Fitting an antibody to a polar patch on Xre

How can a protein grip a surface that water already suits well? This site on Xre, an HTH-type transcriptional regulator from Eubacteriales, mixes lysines, an arginine, a glutamate and small polar residues with scattered hydrophobic ones across helices and loops. A binder has to cover the greasy spots while offering new partners to the polar groups it takes out of water. Ours is an antibody Fv. All structures and outcomes here are computed predictions, plausible but not checked by measurement.

Target sequence: MFYDVYCALCEKNGLTPSGAASKIGFNRASVTVWKNTGKAPKQELLLKIADFFGVTTDYLLTGDENKKAPTQEGERKVSDDDIKFALWGTREIDDDVLDRVKQFAKFAQENEKNK

Starting antibody: VH: QVQLVQSGAEVKKPGSSVKVSCKASGYTITDYNMHWVRQAPGQGLEWIGYIFLSDDDIEYNQKFKDKATITADESTNTAYMELSSLRSEDTAVYYCARYDEGLDYWGQGTLVTVSS VL: DIQMTQSPSTLSASVGDRVTITCSASSSIKNVHWYQQKPGKAPKLLIYTTSSLESGVPARFSGSGSGTEFTLTISSLQPDDFATYYCHQDLSSPWTFGQGTKVEVK

A model of the two together, with the target as the first chain:
Amino acid sequence: MFYDVYCALCEKNGLTPSGAASKIGFNRASVTVWKNTGKAPKQELLLKIADFFGVTTDYLLTGDENKKAPTQEGERKVSDDDIKFALWGTREIDDDVLDRVKQFAKFAQENEKNK
Amino acid sequence: QVQLVQSGAEVKKPGSSVKVSCKASGYTITDYNMHWVRQAPGQGLEWIGYIFLSDDDIEYNQKFKDKATITADESTNTAYMELSSLRSEDTAVYYCARYDEGLDYWGQGTLVTVSS
Amino acid sequence: DIQMTQSPSTLSASVGDRVTITCSASSSIKNVHWYQQKPGKAPKLLIYTTSSLESGVPARFSGSGSGTEFTLTISSLQPDDFATYYCHQDLSSPWTFGQGTKVEVK
């Protein structure tokens, strides 16, 4: 059922179903319609949802893990490659560099709490 | 096929109330939001609110919160909107409409005329 | 509240003309819907999610836009297209419509 796949993707990305709707750009009432009717969104919205989560429309419609992005990569809301691209404008960043940035961010947060 | 059929036109005096019905066929009203939209003579469209019966979810445009009461009866597959304390500026055509990625099906409209 | 402003309010055109209607939002929104309304009739969903045609809508209709600016285009106006057109946002409560654009015979 499309609703179940959508909710699972939202959870893996740290989003509520309504929060993802806001970010993708559709009315949250559609989520409840999918829940109640078992139907999927129309083609344009289906494509927007697939693009947002980085999966295929076939995965969204079937839940078949073989048709799409591994669930293991879907465990995080944002991939390390996405973080690299956001920070440096390229995904070609050593993992060591990203790990140090992550640790610095954690350190900065902890210092804010101690103020 | 999906169809929304509304109750007939009403002529009301100021201070009275009116209840407009919207009977759905071709689908179950608990599956979709039902919205109410008004159009005053010669004017544009104005959203009043909606009901989603399965979740007991009702939301009103703040402008109409003290004017309109939206309800539904699952057993008759019918939505209702009651307008209270009618004034002449409440004269309008009132539409019910189903939501599914837009307001995809509309009732034919119910003209409510409020005059002395 | 997100205010939706259509331009023009009235448009005089001839059969065969290319017609463009603009809808501006007071703040950035992701999508709009477009409705066609003829006198004495309920509005009819024409375009949903900015650019997708509702079933049965002729291919001469198209929609586009993002952010605060959205357009409805009729590539070659037909007699059946003389009507009032409304844009609509359903992303922020209260839901709001543009004031309408009447397309009438020149």

Antibody residues carry H: for the heavy chain or L: for the light chain, numbered sequentially along each, and target residues have no prefix. Each mutant is made from, and compared with, the current lead, the best design so far.

Is H:Tyr32Gln with H:Tyr99Gln and L:Tyr48Asp an upgrade?

Prediction: No, a large downgrade. In the starting design, H:Tyr32 rests against Val33 and Thr37, H:Tyr99 against Asn27 and Ala29, and L:Tyr48 against Lys42. The mutant cannot be placed reliably on the target. Trading broad rings for smaller polar groups plausibly removes useful surface, though no single mutation can be blamed.

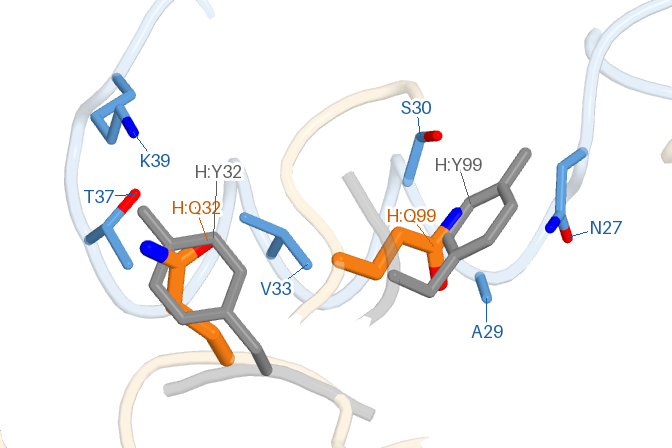
H:Tyr99Gln and H:Tyr32Gln near Asn27, Ala29, Val33 and Thr37, with old side chains gray, new ones orange and target residues blue. In every panel, a dashed line is a polar contact in that particular model; a bond that most other predictions lack is treated as absent in the text.

After H:Asp100Leu, H:Glu101Asp and L:Tyr48Gly, how well does this antibody bind?

Prediction: Probably far less well than before. In the current lead's CDR-H3, H:Asp100 forms a salt bridge with Lys39, while H:Glu101 lies along Pro41, Lys42 and Leu45 and hydrogen bonds to the Lys42 backbone. The mutant's position is uncertain, so we can only infer the cause: leucine has no charge, aspartate has less reach, and glycine offers Lys42 no side chain.

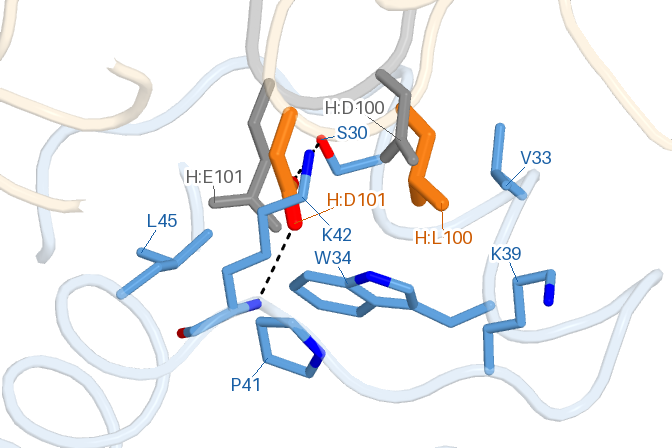
H:Glu101Asp and H:Asp100Leu beside Lys39, Pro41, Lys42 and Leu45.

In which direction do H:Asp31Gln, H:Tyr32Arg and H:Tyr99Phe push binding?

Prediction: Steeply downward. The original CDR-H1 pair covers Val33, Asn36 and Thr37, and H:Tyr99 meets Asn27 and Ala29. No dependable arrangement emerges for the mutant. Arginine may be unwelcome near Lys39, but its effect cannot be separated from the others.

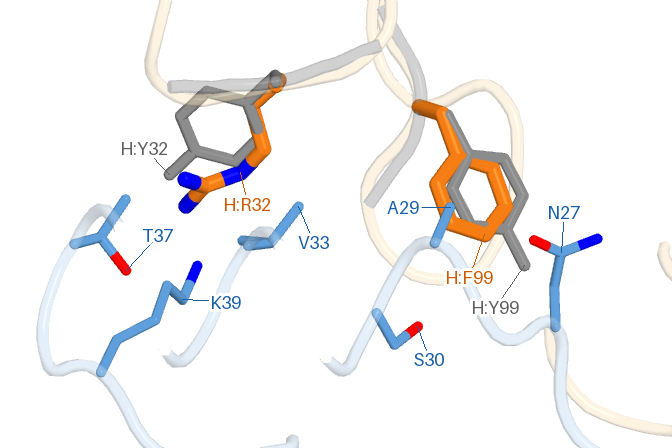
H:Tyr99Phe and H:Tyr32Arg, overlaid on the current lead's pose, near Asn27, Ala29, Val33 and Lys39.

Is H:Tyr99Val with H:Glu101Trp an upgrade?

Prediction: No, a severe downgrade. Valine shortens the side chain facing Asn27 and Ala29, while tryptophan replaces the carboxylate near the Lys42 backbone with a bulky ring system. Either could spoil the fit, and the modelled complex is too uncertain to show new contacts.

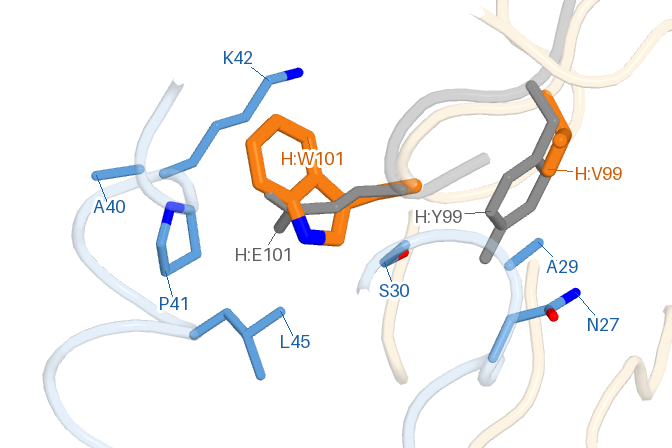
H:Glu101Trp and H:Tyr99Val with Asn27, Ala29, Pro41, Lys42 and Leu45.

After H:Asp55Gln and H:Asp100Glu, how well does the antibody bind?

Prediction: Probably less well than before. H:Gln55 settles against Thr32, which the aspartate only grazes. H:Glu100 keeps the Lys39 salt bridge, reaches Val33 and hydrogen bonds through its backbone to Ser30. However, positive H:Arg98 now sits near Lys39, and L:Thr49 leaves Glu44. These shifts may outweigh the added contacts.

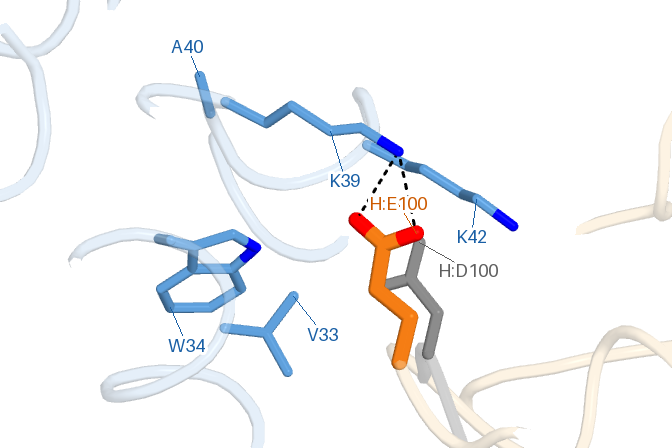
H:Asp100Glu among Val33, Trp34 and Lys39.

In which direction does L:Leu91Phe push binding?

Prediction: Downward. This CDR-L3 leucine leans on Phe26, whereas phenylalanine loses that contact and only brushes Ser22 and Gly25. Both side chains are hydrophobic, so the likely trouble is the shape of the flat, rigid ring.

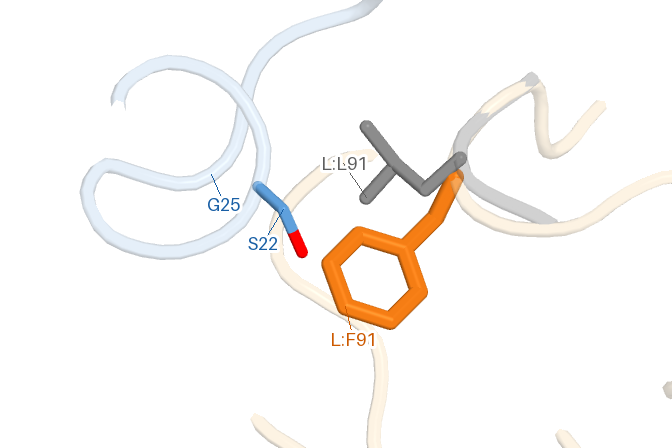
L:Leu91Phe near Ser22 and Gly25, with the old antibody overlaid on the new pose.

Is H:Tyr99Leu an upgrade?

Prediction: Yes, an upgrade. Leucine keeps the contact with Asn27 and gives up Ala29, which H:Asn33 takes over. The H:Asp31 backbone also gains a hydrogen bond to Asn36, so the smaller side chain may let neighboring loops settle. Glutamine, phenylalanine and valine appear here only alongside other mutations, leaving their own merits unknown. This mutant becomes the current lead.

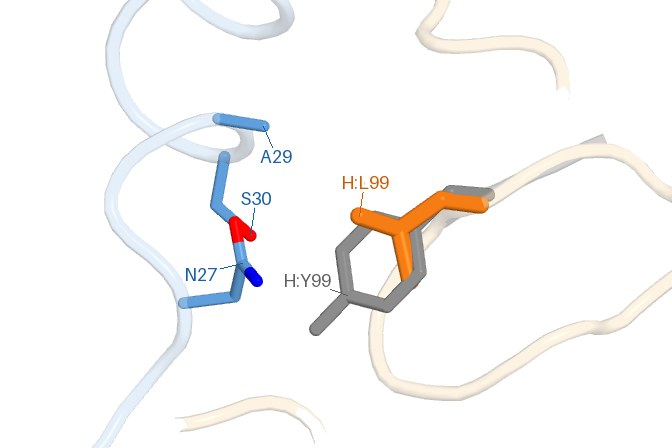
H:Tyr99Leu beside Asn27, Ala29 and Ser30.

After L:Asn31Ser and L:Asp90Ala, how well does the antibody bind?

Prediction: Probably much less well than before. L:Asn31 hydrogen bonds to the Gly25 backbone, and the L:Asp90 backbone to Asn27. The mutant finds no trustworthy placement. Serine may be too short for the first bond, and alanine, although it keeps the backbone atoms, may alter the loop presenting the second.

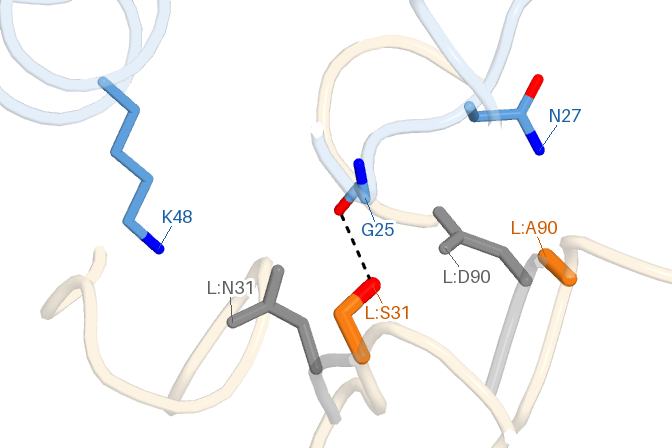
L:Asn31Ser and L:Asp90Ala with Gly25, Asn27 and Lys48.

In which direction do L:Ser52Gly and L:Leu91Ile push binding?

Prediction: Sharply upward. Isoleucine retains Phe26 and adds Gly25, while L:52 merely skims Glu44 before and after. Nearby, L:Lys30 reaches Ile24 and L:Tyr48 gains hydrogen bonds to the backbone of Gln43 and Glu44, although H:Thr30 loses its bond to Asn36. Branching closer to the backbone may suit this target loop, but glycine could also help by relaxing CDR-L2. Both mutations join the current lead.

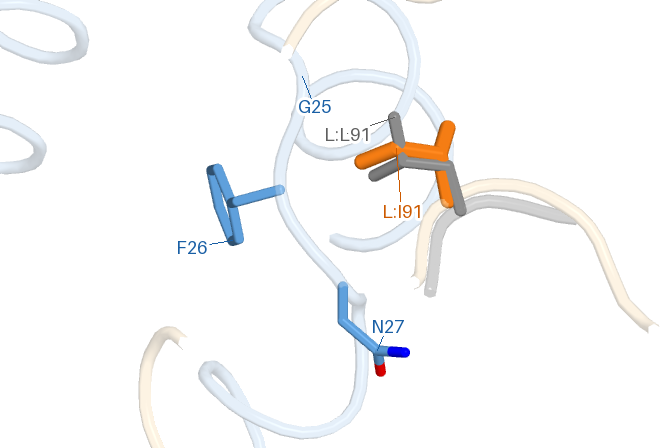
L:Leu91Ile beside Gly25, Phe26 and Asn27.

Is H:Phe52Met with H:Glu101Phe an upgrade?

Prediction: No, a major downgrade. Methionine keeps Thr32 but loses Ala29. H:Phe101 adds Ser30 and Trp34 to the glutamate's neighbors, yet forfeits the hydrogen bond to the Lys42 backbone, and L:Tyr48 loses its bond to Gln43. Extra hydrophobic contact seems a poor exchange for these bonds, though either mutation may contribute.

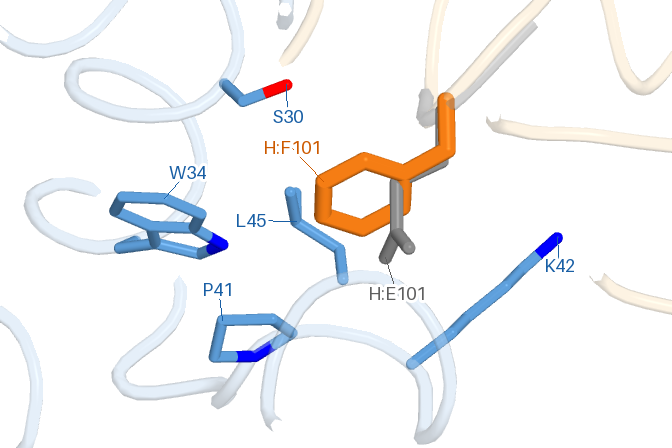
H:Glu101Phe among Ser30, Trp34, Pro41, Lys42 and Leu45, with the old antibody overlaid on the new pose.

After H:Asn33Ala, L:Val32Ile and L:Trp95Leu, how well does the antibody bind?

Prediction: Probably better than before. H:Asn33 gives up Ala29, L:Trp95 gives up a faint touch on Asn27, and none of the new residues consistently meets the target. The gains lie elsewhere: H:Phe52 reaches Val33, L:Lys30 reaches Lys23, and L:Asn31 hydrogen bonds to Lys48. This suggests an indirect effect through the antibody's own packing. All three mutations are carried forward.

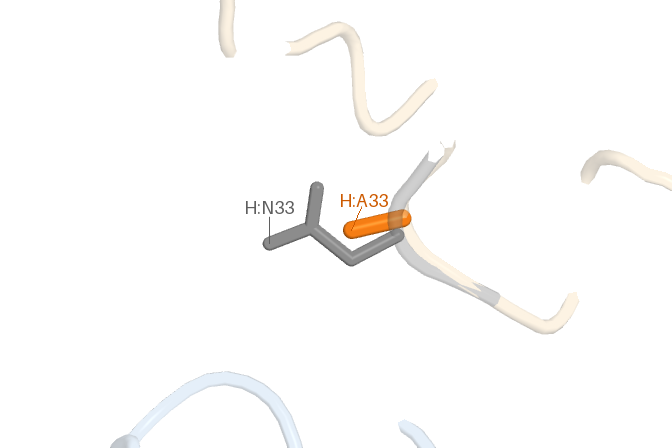
H:Asn33Ala, with the old antibody overlaid on the new pose and no target residue close enough to draw.

In which direction does H:Asp55Glu push binding?

Prediction: Nowhere much; it stays about put. Either acid touches Thr32 and hydrogen bonds to it, so the extra length appears tolerated. The contacts of H:Phe52 with Val33 and the L:Asn31 hydrogen bond to Lys48 lapse without clear cost. The current lead keeps aspartate.

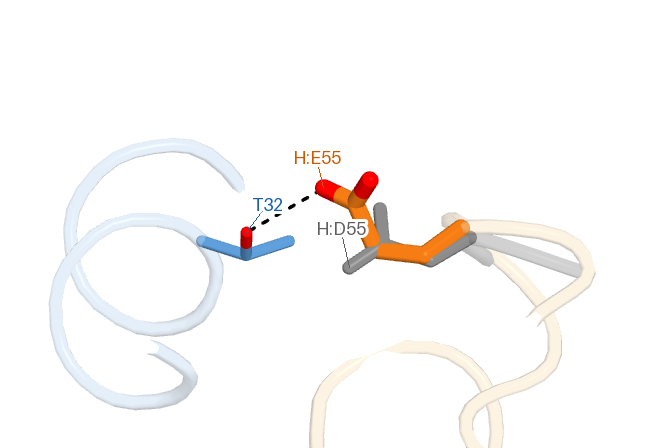
H:Asp55Glu next to Thr32.

Is H:Glu101Tyr with L:Ile91Tyr an upgrade?

Prediction: No, a large downgrade. H:Tyr101 still lies along Pro41, Lys42 and Leu45, but hydrogen bonds to Trp34 instead of the Lys42 backbone. L:Tyr91 keeps Gly25 and swaps Phe26 for Ser22. Both losses echo those seen with phenylalanine, suggesting that rings suit neither position, though their shares of the damage are unknown.

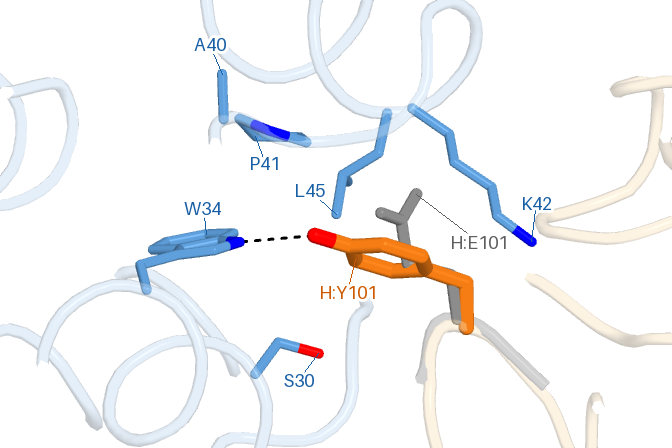
H:Glu101Tyr among Trp34, Pro41, Lys42 and Leu45.

After H:Tyr50Val and L:Thr49Ile, how well does the antibody bind?

Prediction: Probably about as well as before. H:Tyr50 has only a marginal contact with Arg28 by now, and valine has no lasting one. L:Ile49 keeps Glu44 and Lys48 and adds Leu45, while L:Lys30 leaves Lys23 and L:Asn31 loses its bond to Lys48. Gains and losses may cancel, and neither mutation is kept.

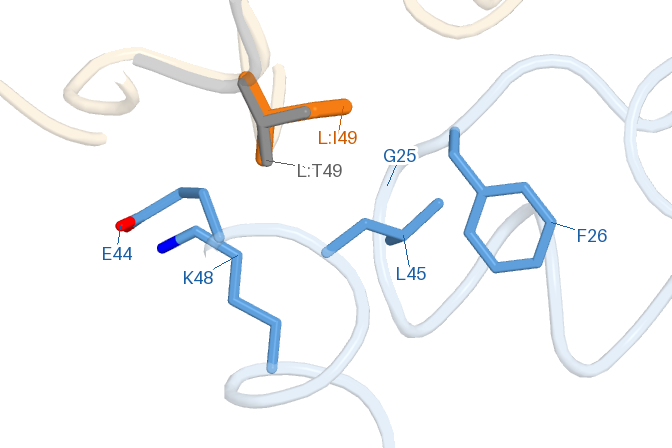
L:Thr49Ile facing Glu44, Leu45 and Lys48.

In which direction does L:Thr49Arg push binding?

Prediction: Strongly downward. Threonine sits against Glu44 and Lys48. Arginine makes a salt bridge with Glu44, touches Leu45 and hydrogen bonds to the Gly25 backbone, attractive contacts that do not explain the result. However, both this position and L:Asn31 stop resting against Lys48, and L:Lys30 leaves Lys23. A long, positive side chain so near Lys48 may cost more than it earns. Threonine stays.

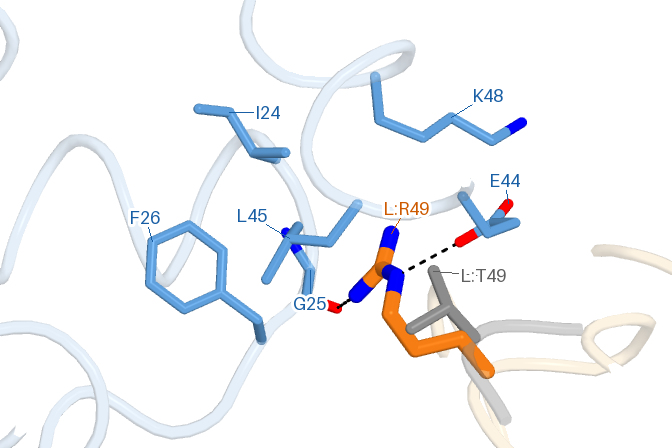
L:Thr49Arg with Gly25, Glu44, Leu45 and Lys48.

The best design overall carries H:Asn33Ala, H:Tyr99Leu, L:Val32Ile, L:Ser52Gly, L:Leu91Ile and L:Trp95Leu. It is predicted to bind far better than the start, with a confidently modelled interface.

Final antibody: VH: QVQLVQSGAEVKKPGSSVKVSCKASGYTITDYAMHWVRQAPGQGLEWIGYIFLSDDDIEYNQKFKDKATITADESTNTAYMELSSLRSEDTAVYYCARLDEGLDYWGQGTLVTVSS VL: DIQMTQSPSTLSASVGDRVTITCSASSSIKNIHWYQQKPGKAPKLLIYTTSGLESGVPARFSGSGSGTEFTLTISSLQPDDFATYYCHQDISSPLTFGQGTKVEVK

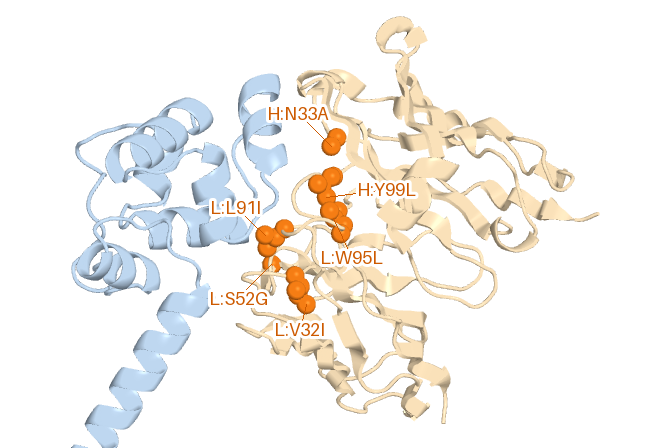
The whole final complex, with the target pale blue, the antibody pale orange and side chains that differ from the start as orange spheres.

For this target, the predictions favor acids facing the positive side chains: H:Asp57 at Arg28, H:Asp100 at Lys39 and L:Glu54 at Lys42. They also favor hydrogen-bond partners for the exposed backbone, with H:Glu101 at Lys42, L:Asn31 at Ile24 and Gly25, and the framework residue L:Tyr48 at Gln43 and Glu44. Along the helix from Ala29 to Thr37, the rings of H:Tyr32 and H:Phe52 provide cover while H:Asp31, H:Ser54 and either acid at H:55 supply hydrogen bonds. Most of these preferences rest on modelled contacts or combined mutations, so they remain tentative.

Around Gly25, Phe26 and Asn27, the predictions favor medium aliphatic side chains, leucine at H:99 and isoleucine at L:91, the latter tested with glycine at L:52. A compact, uncharged residue suits L:49, and H:Ala33, L:Ile32 and L:Leu95 help as a group from behind the interface. The predictions disfavor rings at L:91, arginine at L:49, and every tested combination that replaces H:Glu101, H:Asp100, H:Tyr32, L:Asn31 or L:Tyr48. Weigh any new contact against the ones it displaces.